# Tuning an antibody against CutA

A proline sits in a surface loop of CutA, a divalent cation tolerance protein from Euryarchaeota. It offers a binder both a nonpolar ring to rest against and a backbone oxygen to hydrogen-bond with.

The target: MESDEHNQVVVVFCTVPSGSAHTIAGELLDKHLAACVNIFPVRSMYRWEGSLCDDSEDLLIIKTCAGKSSLLTEVLVSIHPYAVPEVLCLPVQGGFSGYLSWVVGEVYPAHSNS

The starting antibody Fv: VH: EVQLVQSGAEVKKPGASVKVSCKASGYTFLHYEIYWVRQAPGQGLEWIGEIIPVNGVTNFNEKFKSRATLTVDTSTSTAYLELSSLRSEDTAVYYCARMLVSTYWGQGTLVTVSS VL: DIQMTQSPSSLSASVGDRVTITCKASQNKRFAVAWFQQKPGKAPKGLIRSTSTLESGVPSRFSGSGSGTDFTLTISSLQPEDFATYYCQQYASVPTTFGQGTKVEIK

Folding the sequences together gives this model.
Amino acid sequence: MESDEHNQVVVVFCTVPSGSAHTIAGELLDKHLAACVNIFPVRSMYRWEGSLCDDSEDLLIIKTCAGKSSLLTEVLVSIHPYAVPEVLCLPVQGGFSGYLSWVVGEVYPAHSNS
Amino acid sequence: EVQLVQSGAEVKKPGASVKVSCKASGYTFLHYEIYWVRQAPGQGLEWIGEIIPVNGVTNFNEKFKSRATLTVDTSTSTAYLELSSLRSEDTAVYYCARMLVSTYWGQGTLVTVSS
Amino acid sequence: DIQMTQSPSSLSASVGDRVTITCKASQNKRFAVAWFQQKPGKAPKGLIRSTSTLESGVPSRFSGSGSGTDFTLTISSLQPEDFATYYCQQYASVPTTFGQGTKVEIK
Repeated sequence: MESDEHNQVVVVFCTVPSGSAHTIAGELLDKHLAACVNIFPVRSMYRWEGSLCDDSEDLLIIKTCAGKSSLLTEVLVSIHPYAVPEVLCLPVQGGFSGYLSWVVGEVYPAHSNS
Repeated sequence: EVQLVQSGAEVKKPGASVKVSCKASGYTFLHYEIYWVRQAPGQGLEWIGEIIPVNGVTNFNEKFKSRATLTVDTSTSTAYLELSSLRSEDTAVYYCARMLVSTYWGQGTLVTVSS
Repeated sequence: DIQMTQSPSSLSASVGDRVTITCKASQNKRFAVAWFQQKPGKAPKGLIRSTSTLESGVPSRFSGSGSGTDFTLTISSLQPEDFATYYCQQYASVPTTFGQGTKVEIK
């Protein structure tokens, strides 16, 4: 029962330009690739092709299941406005069981067999 | 299928306002931003602004910010562009669009501004 | 603001030719580009997003590539229905901006 790895809740971090966050989050919800997407404004510093960059962006904090993480990554990369988008999958070590069960239920809806 | 259907052509005098509608169907209206783009005769595409239907938040091209208003009516899945203080150089086809994930454009609304 | 400059502004080619349209950004901002096709009297149609991802229903003769400031749209074997004007777009930085367009005429 506890060995069901594809139902393990994971968190995926993905940064997006301001102005695209809601559409990307909406697509993930519509496709049941995520149960919840937090949209959090960030300032980002990094190098890109030798230049120092300093941008205002949004961080998507995506709650989903391990069994969906590969497809989620593929979808994010296919729609992302950036050439090399940040998509990082982090395991969830534990949490409130009610929330974790809700995430699994949203990502794997029981009515999809109809 | 996704459709964006716009209101009909308008003829306006300088100084008037115009309000163009864009009725969306075939998708979850609240989940996707609506973009407004215009194209003057023989010219390229120019972004006016965008609106997030779920909360009404807008972003504008600075060129239009003082004259453009973007709104939505979520009960009818309809977005609106209102452009005030019209000038002859505002003569253009005005498009609504849903971009980013999959691209859908309205059919366009010709707005002609002449005295 | 990021300016997108296309070249050439127009071209003529024969059916079957390989056509390349370029789009250069005024700054290197790690963005991808989209490409649009517009036929006279019609709304633009999406071809490519994220620099190289074909939109659904777009023929495989269309491809996109590029990085940094330099992006290309390629039509590998031009067909009569490809007569149109083509636009690139950056959509990562506000305001989103379009190239001025490239008109492709079929001989």

None of these antibodies was made or assayed; their structures and binding effects are predictions. Numbering is sequential along each chain, and antibody residues are labelled heavy or light.

At the start, both chains touched that proline, CutA's Pro81. The heavy chain also lay along the target helix carrying Thr23, Glu27 and Asp30, while light Arg30 reached CutA's Tyr46, Trp48 and Glu57.

## Round 1: heavy Tyr32Asn, heavy Ile52Tyr, light Arg30Thr

This trio was predicted to bind far worse than the start, which remained the current lead. No reliable pose emerged, but threonine could not reproduce light Arg30's salt bridge to CutA's Glu57, and asparagine lacked heavy Tyr32's ring for packing against the helix.

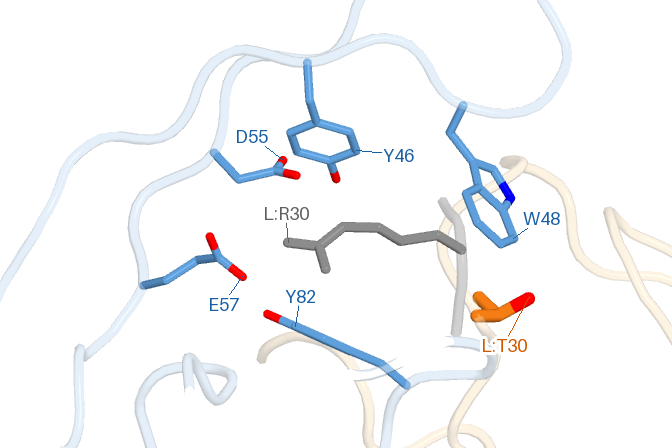
Light Arg30Thr overlaid on the earlier pose, old side chain gray and new orange, with target residues including Tyr46, Trp48 and Glu57 blue. Here and below, any dashes link polar atoms that lie close in one sampled model; some don't hold up in repeat predictions, and the text doesn't count them.

## Round 2: heavy Tyr32His, light Phe31Tyr

The pair was predicted to bind worse and was dropped. Its placement was uncertain. Heavy Tyr32 had hydrogen-bonded to CutA's Glu27 and Asp30, which the shorter histidine might struggle to reach; light Phe31 had only grazed the proline loop.

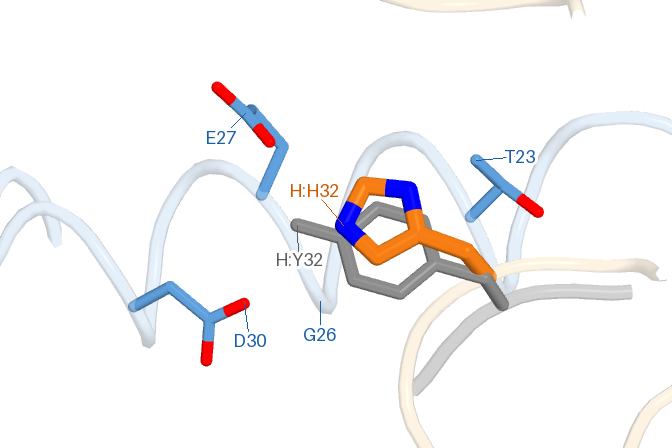
Heavy Tyr32His beside CutA's Thr23, Glu27 and Asp30.

## Round 3: light Arg30Lys, Arg49Tyr and Tyr91Met

Predicted binding was far worse, so the current lead stayed. The variant had no dependable pose. Lysine kept the charge but lacked arginine's flat end, which suits aromatic neighbours like CutA's Trp48. The other mutations may have disturbed packing on target Ile79 and Pro81.

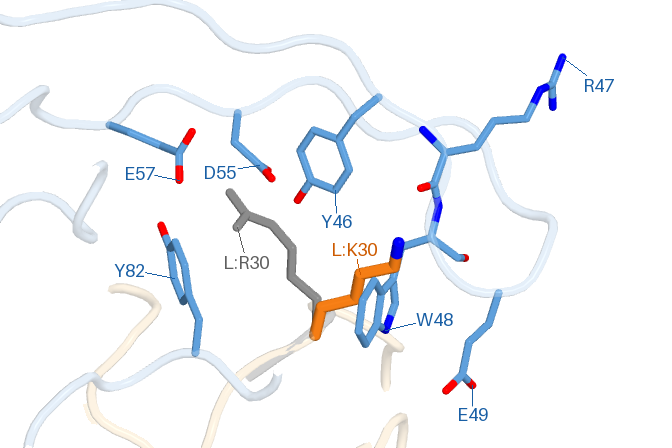
Light Arg30Lys overlaid on the earlier pose, near CutA's Tyr46, Trp48 and Glu57.

## Round 4: heavy Glu33Asp, Ile52Val and Leu100Pro

This set, predicted to bind far worse, was discarded. It could not be placed reliably. Shortening heavy Glu33 may have broken a hydrogen bond to CutA's Thr23, and proline may have distorted the heavy loop that bridged the helix and Pro81.

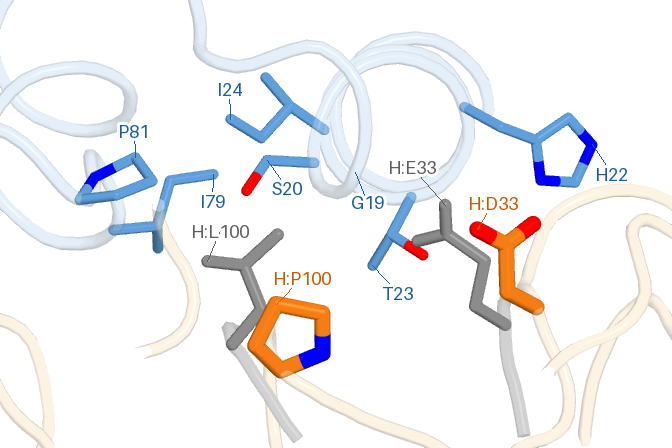
Heavy Glu33Asp and Leu100Pro with CutA's Thr23, Ile24 and Pro81.

## Round 5: heavy Tyr35His, light Ala32Leu, light Ser50Ile

The variant was predicted to bind far worse and went no further. Light Ala32 and Ser50 had hydrogen-bonded to CutA's backbone around Pro81. Bulkier replacements plausibly blocked that close approach, though the pose was too uncertain to tell.

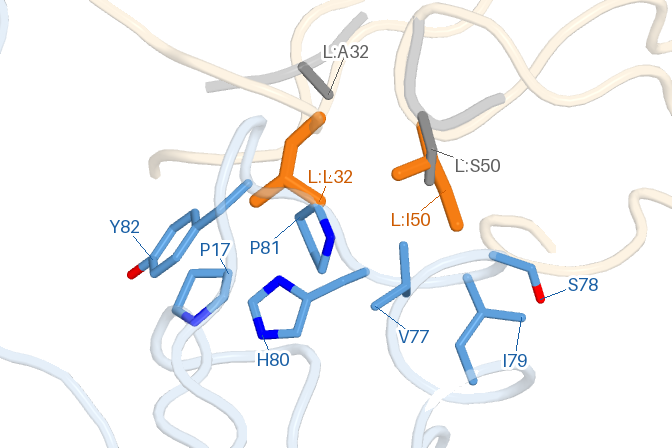
Light Ser50Ile and Ala32Leu overlaid on the earlier pose, beside CutA's Ser78, His80 and Pro81.

## Round 6: heavy Tyr32Leu, light Ser50Pro, light Ala92Thr

Together these were predicted to bind far worse, leaving the start in place. No trustworthy pose resulted. Leucine and proline each removed a hydroxyl from a residue that had hydrogen-bonded to CutA, a possible cause.

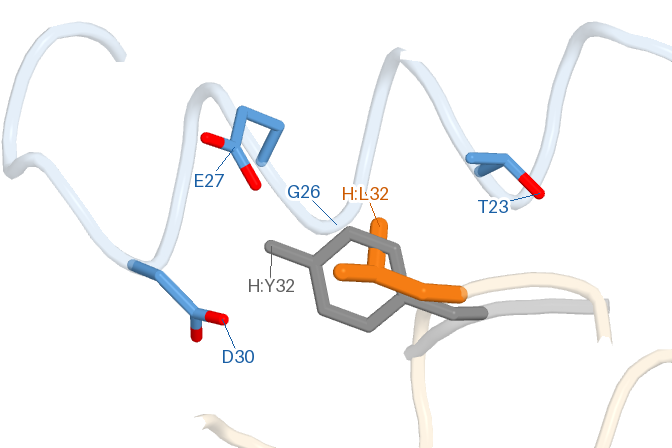
Heavy Tyr32Leu near CutA's Thr23, Glu27 and Asp30.

## Round 7: heavy Ile52Thr and Leu100Ile

This pair was predicted to bind better and became the current lead. Heavy Thr52 still rested on CutA's His22, while heavy Ile100 kept the helix contacts but lost Pro81.

Nearby, heavy Glu33 gained packing on target His22, and heavy Tyr35 bonded to target Gly19's backbone, suggesting a closer fit at the helix's start. Light Ser50 traded its bond to target Ser78 for packing on Ile79.

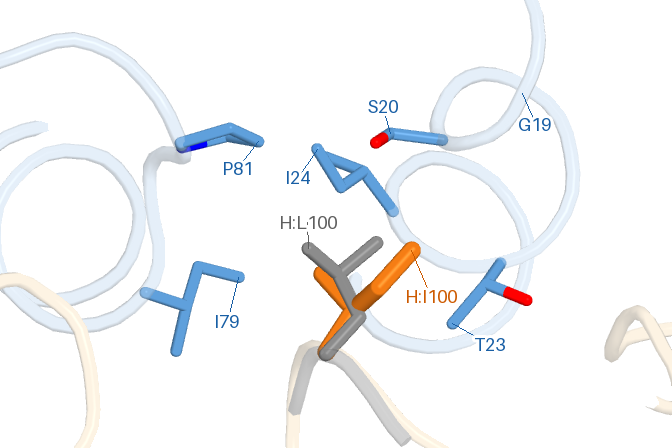
Heavy Leu100Ile among CutA's Ser20, Thr23, Ile24 and Pro81.

## Round 8: heavy Val101Ser, light Phe31Leu

Predicted binding was better, and both mutations were kept. Heavy Ser101 retained CutA's Ile79 but gave up Thr23 and Glu27; light Leu31 remained peripheral. New packing, heavy Glu50 on target Gly19 and light Ala32 on Pro81, hinted that smaller side chains let their neighbours settle.

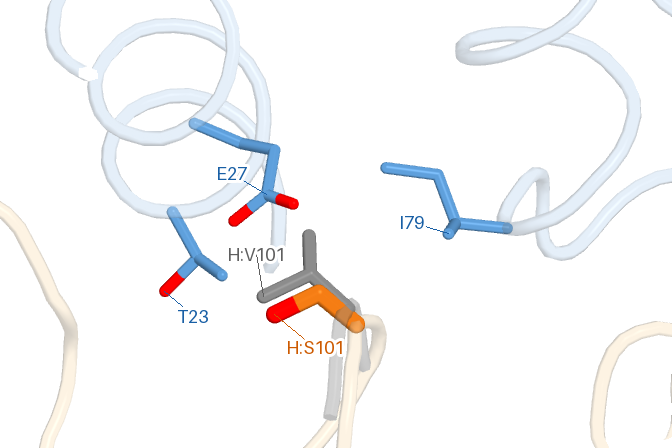
Heavy Val101Ser with CutA's Thr23, Glu27 and Ile79.

## Round 9: heavy Val54Ala, light Tyr91Ala, light Thr96Ile

The combination was predicted to bind better and took over as the current lead. Light Ala91 only brushed CutA's Pro81, where tyrosine had packed, and heavy Ile100 regained that proline while losing Thr23. The other mutated positions made little or no contact, so the gain had no clear explanation.

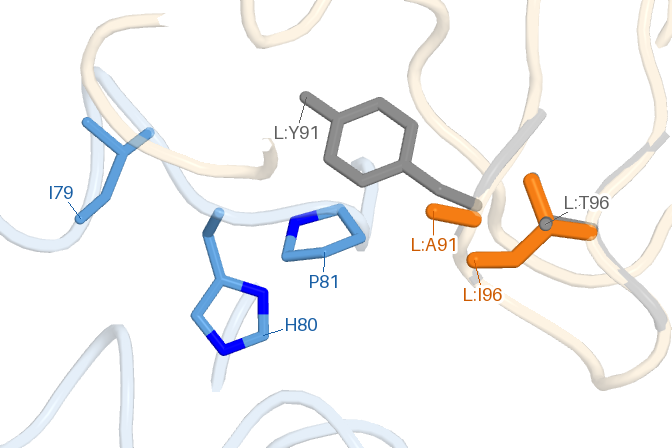
Light Tyr91Ala and Thr96Ile with CutA's Ile79, His80 and Pro81.

## Round 10: heavy Leu30Ala, heavy Ser101Asn, light Ser50Ala

Predicted to bind far worse, this variant was set aside. In the current lead, heavy Ser101 now hydrogen-bonded to CutA's Glu27, and light Ser50 to the backbone of target Val77 and His80. Those bonds vanished, as did heavy Ile100's packing on target Ile24 and Pro81. Heavy Leu30 had been marginal, making the serine replacements likelier causes.

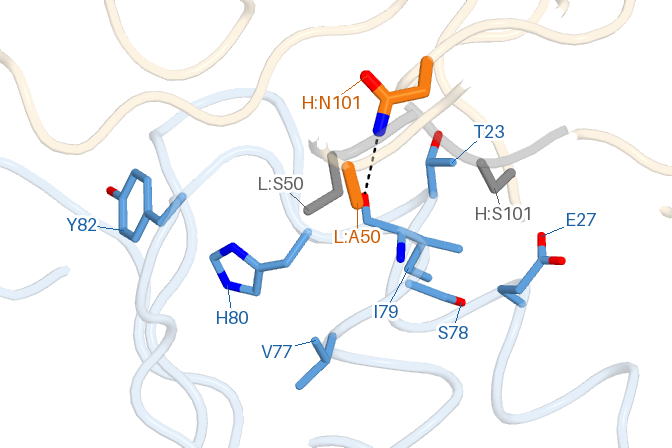
Light Ser50Ala and heavy Ser101Asn near CutA's Glu27, Val77 and His80.

## Round 11: light Thr53Val and Val94Leu

Predicted binding hardly moved, and neither was kept. Light Val53 lost threonine's bond to the backbone of CutA's Ser78, but light Arg49 bonded there instead, perhaps compensating. The longer light Leu94 packed against target Ser18.

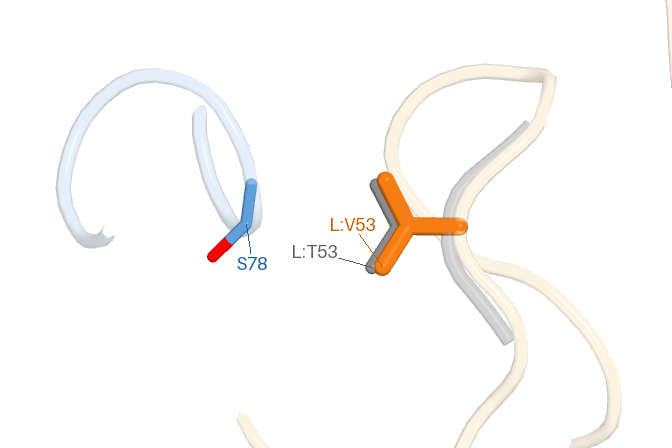
Light Thr53Val beside CutA's Ser78.

## Round 12: heavy Val57Asn, heavy Ser102Asp, light Val94Leu

This variant was predicted to bind about as well as the current lead, which stayed. Light Leu94 again reached CutA's Ser18, while heavy Asp102 put a negative charge near target Glu27, a potential repulsion. Heavy position 57 made no lasting contact either way.

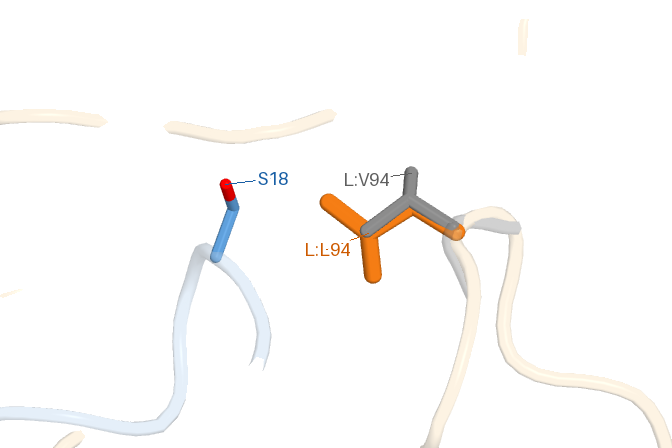
Light Val94Leu next to CutA's Ser18.

## Round 13: heavy Ser102Asp, light Val94Leu

The pair left predicted binding about level and was not adopted. The same packing and like-charge approach appeared, suggesting that heavy Val57Asn had mattered little.

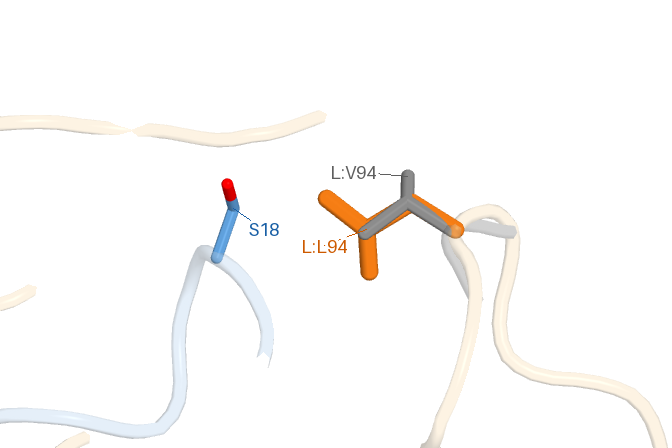
Light Val94Leu with CutA's Ser18.

## Round 14: heavy Thr103Asp, light Thr53Val, light Val94Leu

Again predicted binding was similar, and the current lead held. Heavy Asp103 found no steady partner, and light Leu94 met CutA's Ser18. This time light Ser50 supplied the bond to target Ser78 that light Val53 could not make.

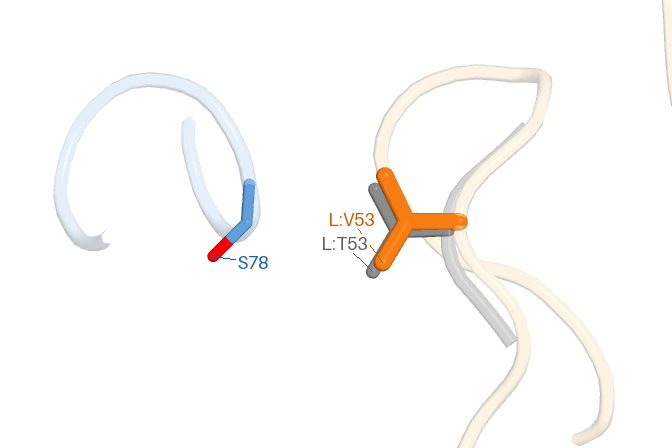
Light Thr53Val near CutA's Ser78.

## Round 15: heavy Ser101Ala, light Arg30Asn

This pair was predicted to bind about the same and was not carried forward. Heavy Ala101 lost the bond to CutA's Glu27 but kept its packing. Light Asn30 gave up salt bridges to target Asp55 and Glu57 and contact with Tyr46 and Tyr82, yet held Trp48 and bonded to the backbone of Ala83 and Val84. Those bonds may have compensated, so losing arginine need not explain rounds 1 and 3.

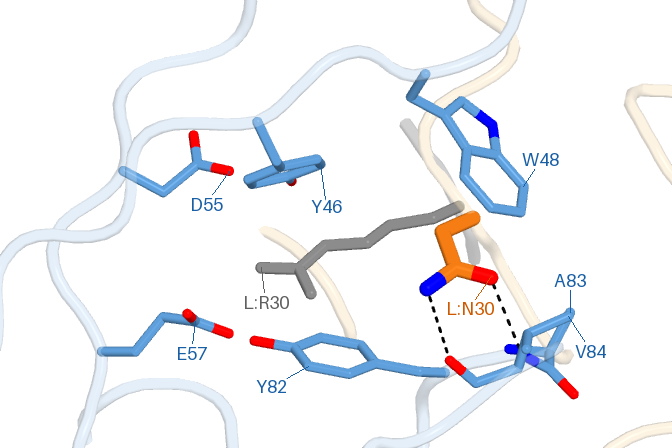
Light Arg30Asn among CutA's Trp48, Asp55, Glu57, Ala83 and Val84.

## What CutA wants from a binder

The best design came from round 9 and was predicted to bind far better than the start. It carried heavy Ile52Thr, Val54Ala, Leu100Ile and Val101Ser, plus light Phe31Leu, Tyr91Ala and Thr96Ile. These arrived in groups, so none earned individual credit.

Its sequence: VH: EVQLVQSGAEVKKPGASVKVSCKASGYTFLHYEIYWVRQAPGQGLEWIGEITPANGVTNFNEKFKSRATLTVDTSTSTAYLELSSLRSEDTAVYYCARMISSTYWGQGTLVTVSS VL: DIQMTQSPSSLSASVGDRVTITCKASQNKRLAVAWFQQKPGKAPKGLIRSTSTLESGVPSRFSGSGSGTDFTLTISSLQPEDFATYYCQQAASVPITFGQGTKVEIK

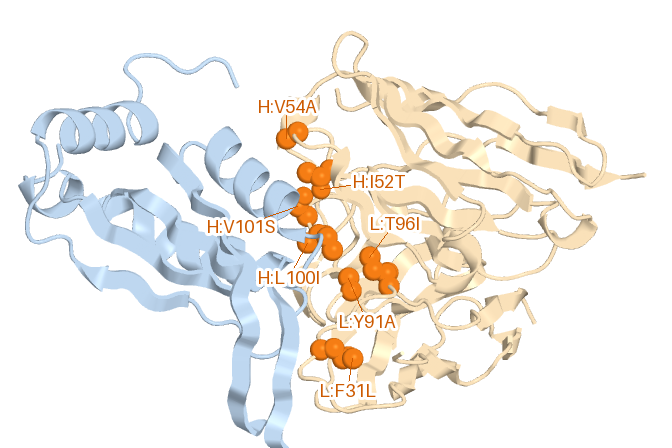
The final complex, with CutA pale blue, the antibody pale orange and mutated side chains as orange spheres.

Along CutA's Ser20 to Asp30 helix, the predictions favored hydrogen-bonding side chains at heavy His31, Tyr32 and Glu33, a branched hydrophobe at heavy 100 and a small residue at heavy 101. Around target Pro81, they favored small residues: light Ala32 and Ser50 bonding to backbone, and light Ala92 packing alongside. Near target Trp48, light 30 could be arginine or asparagine, both preserving the backbone bond to Ala83.

Every variant that replaced heavy Tyr32 or light Ser50, or put proline in a contact loop, was predicted to bind worse, though always alongside other mutations. Extra packing on target Ser18 and added acidic residues brought no evident predicted gain.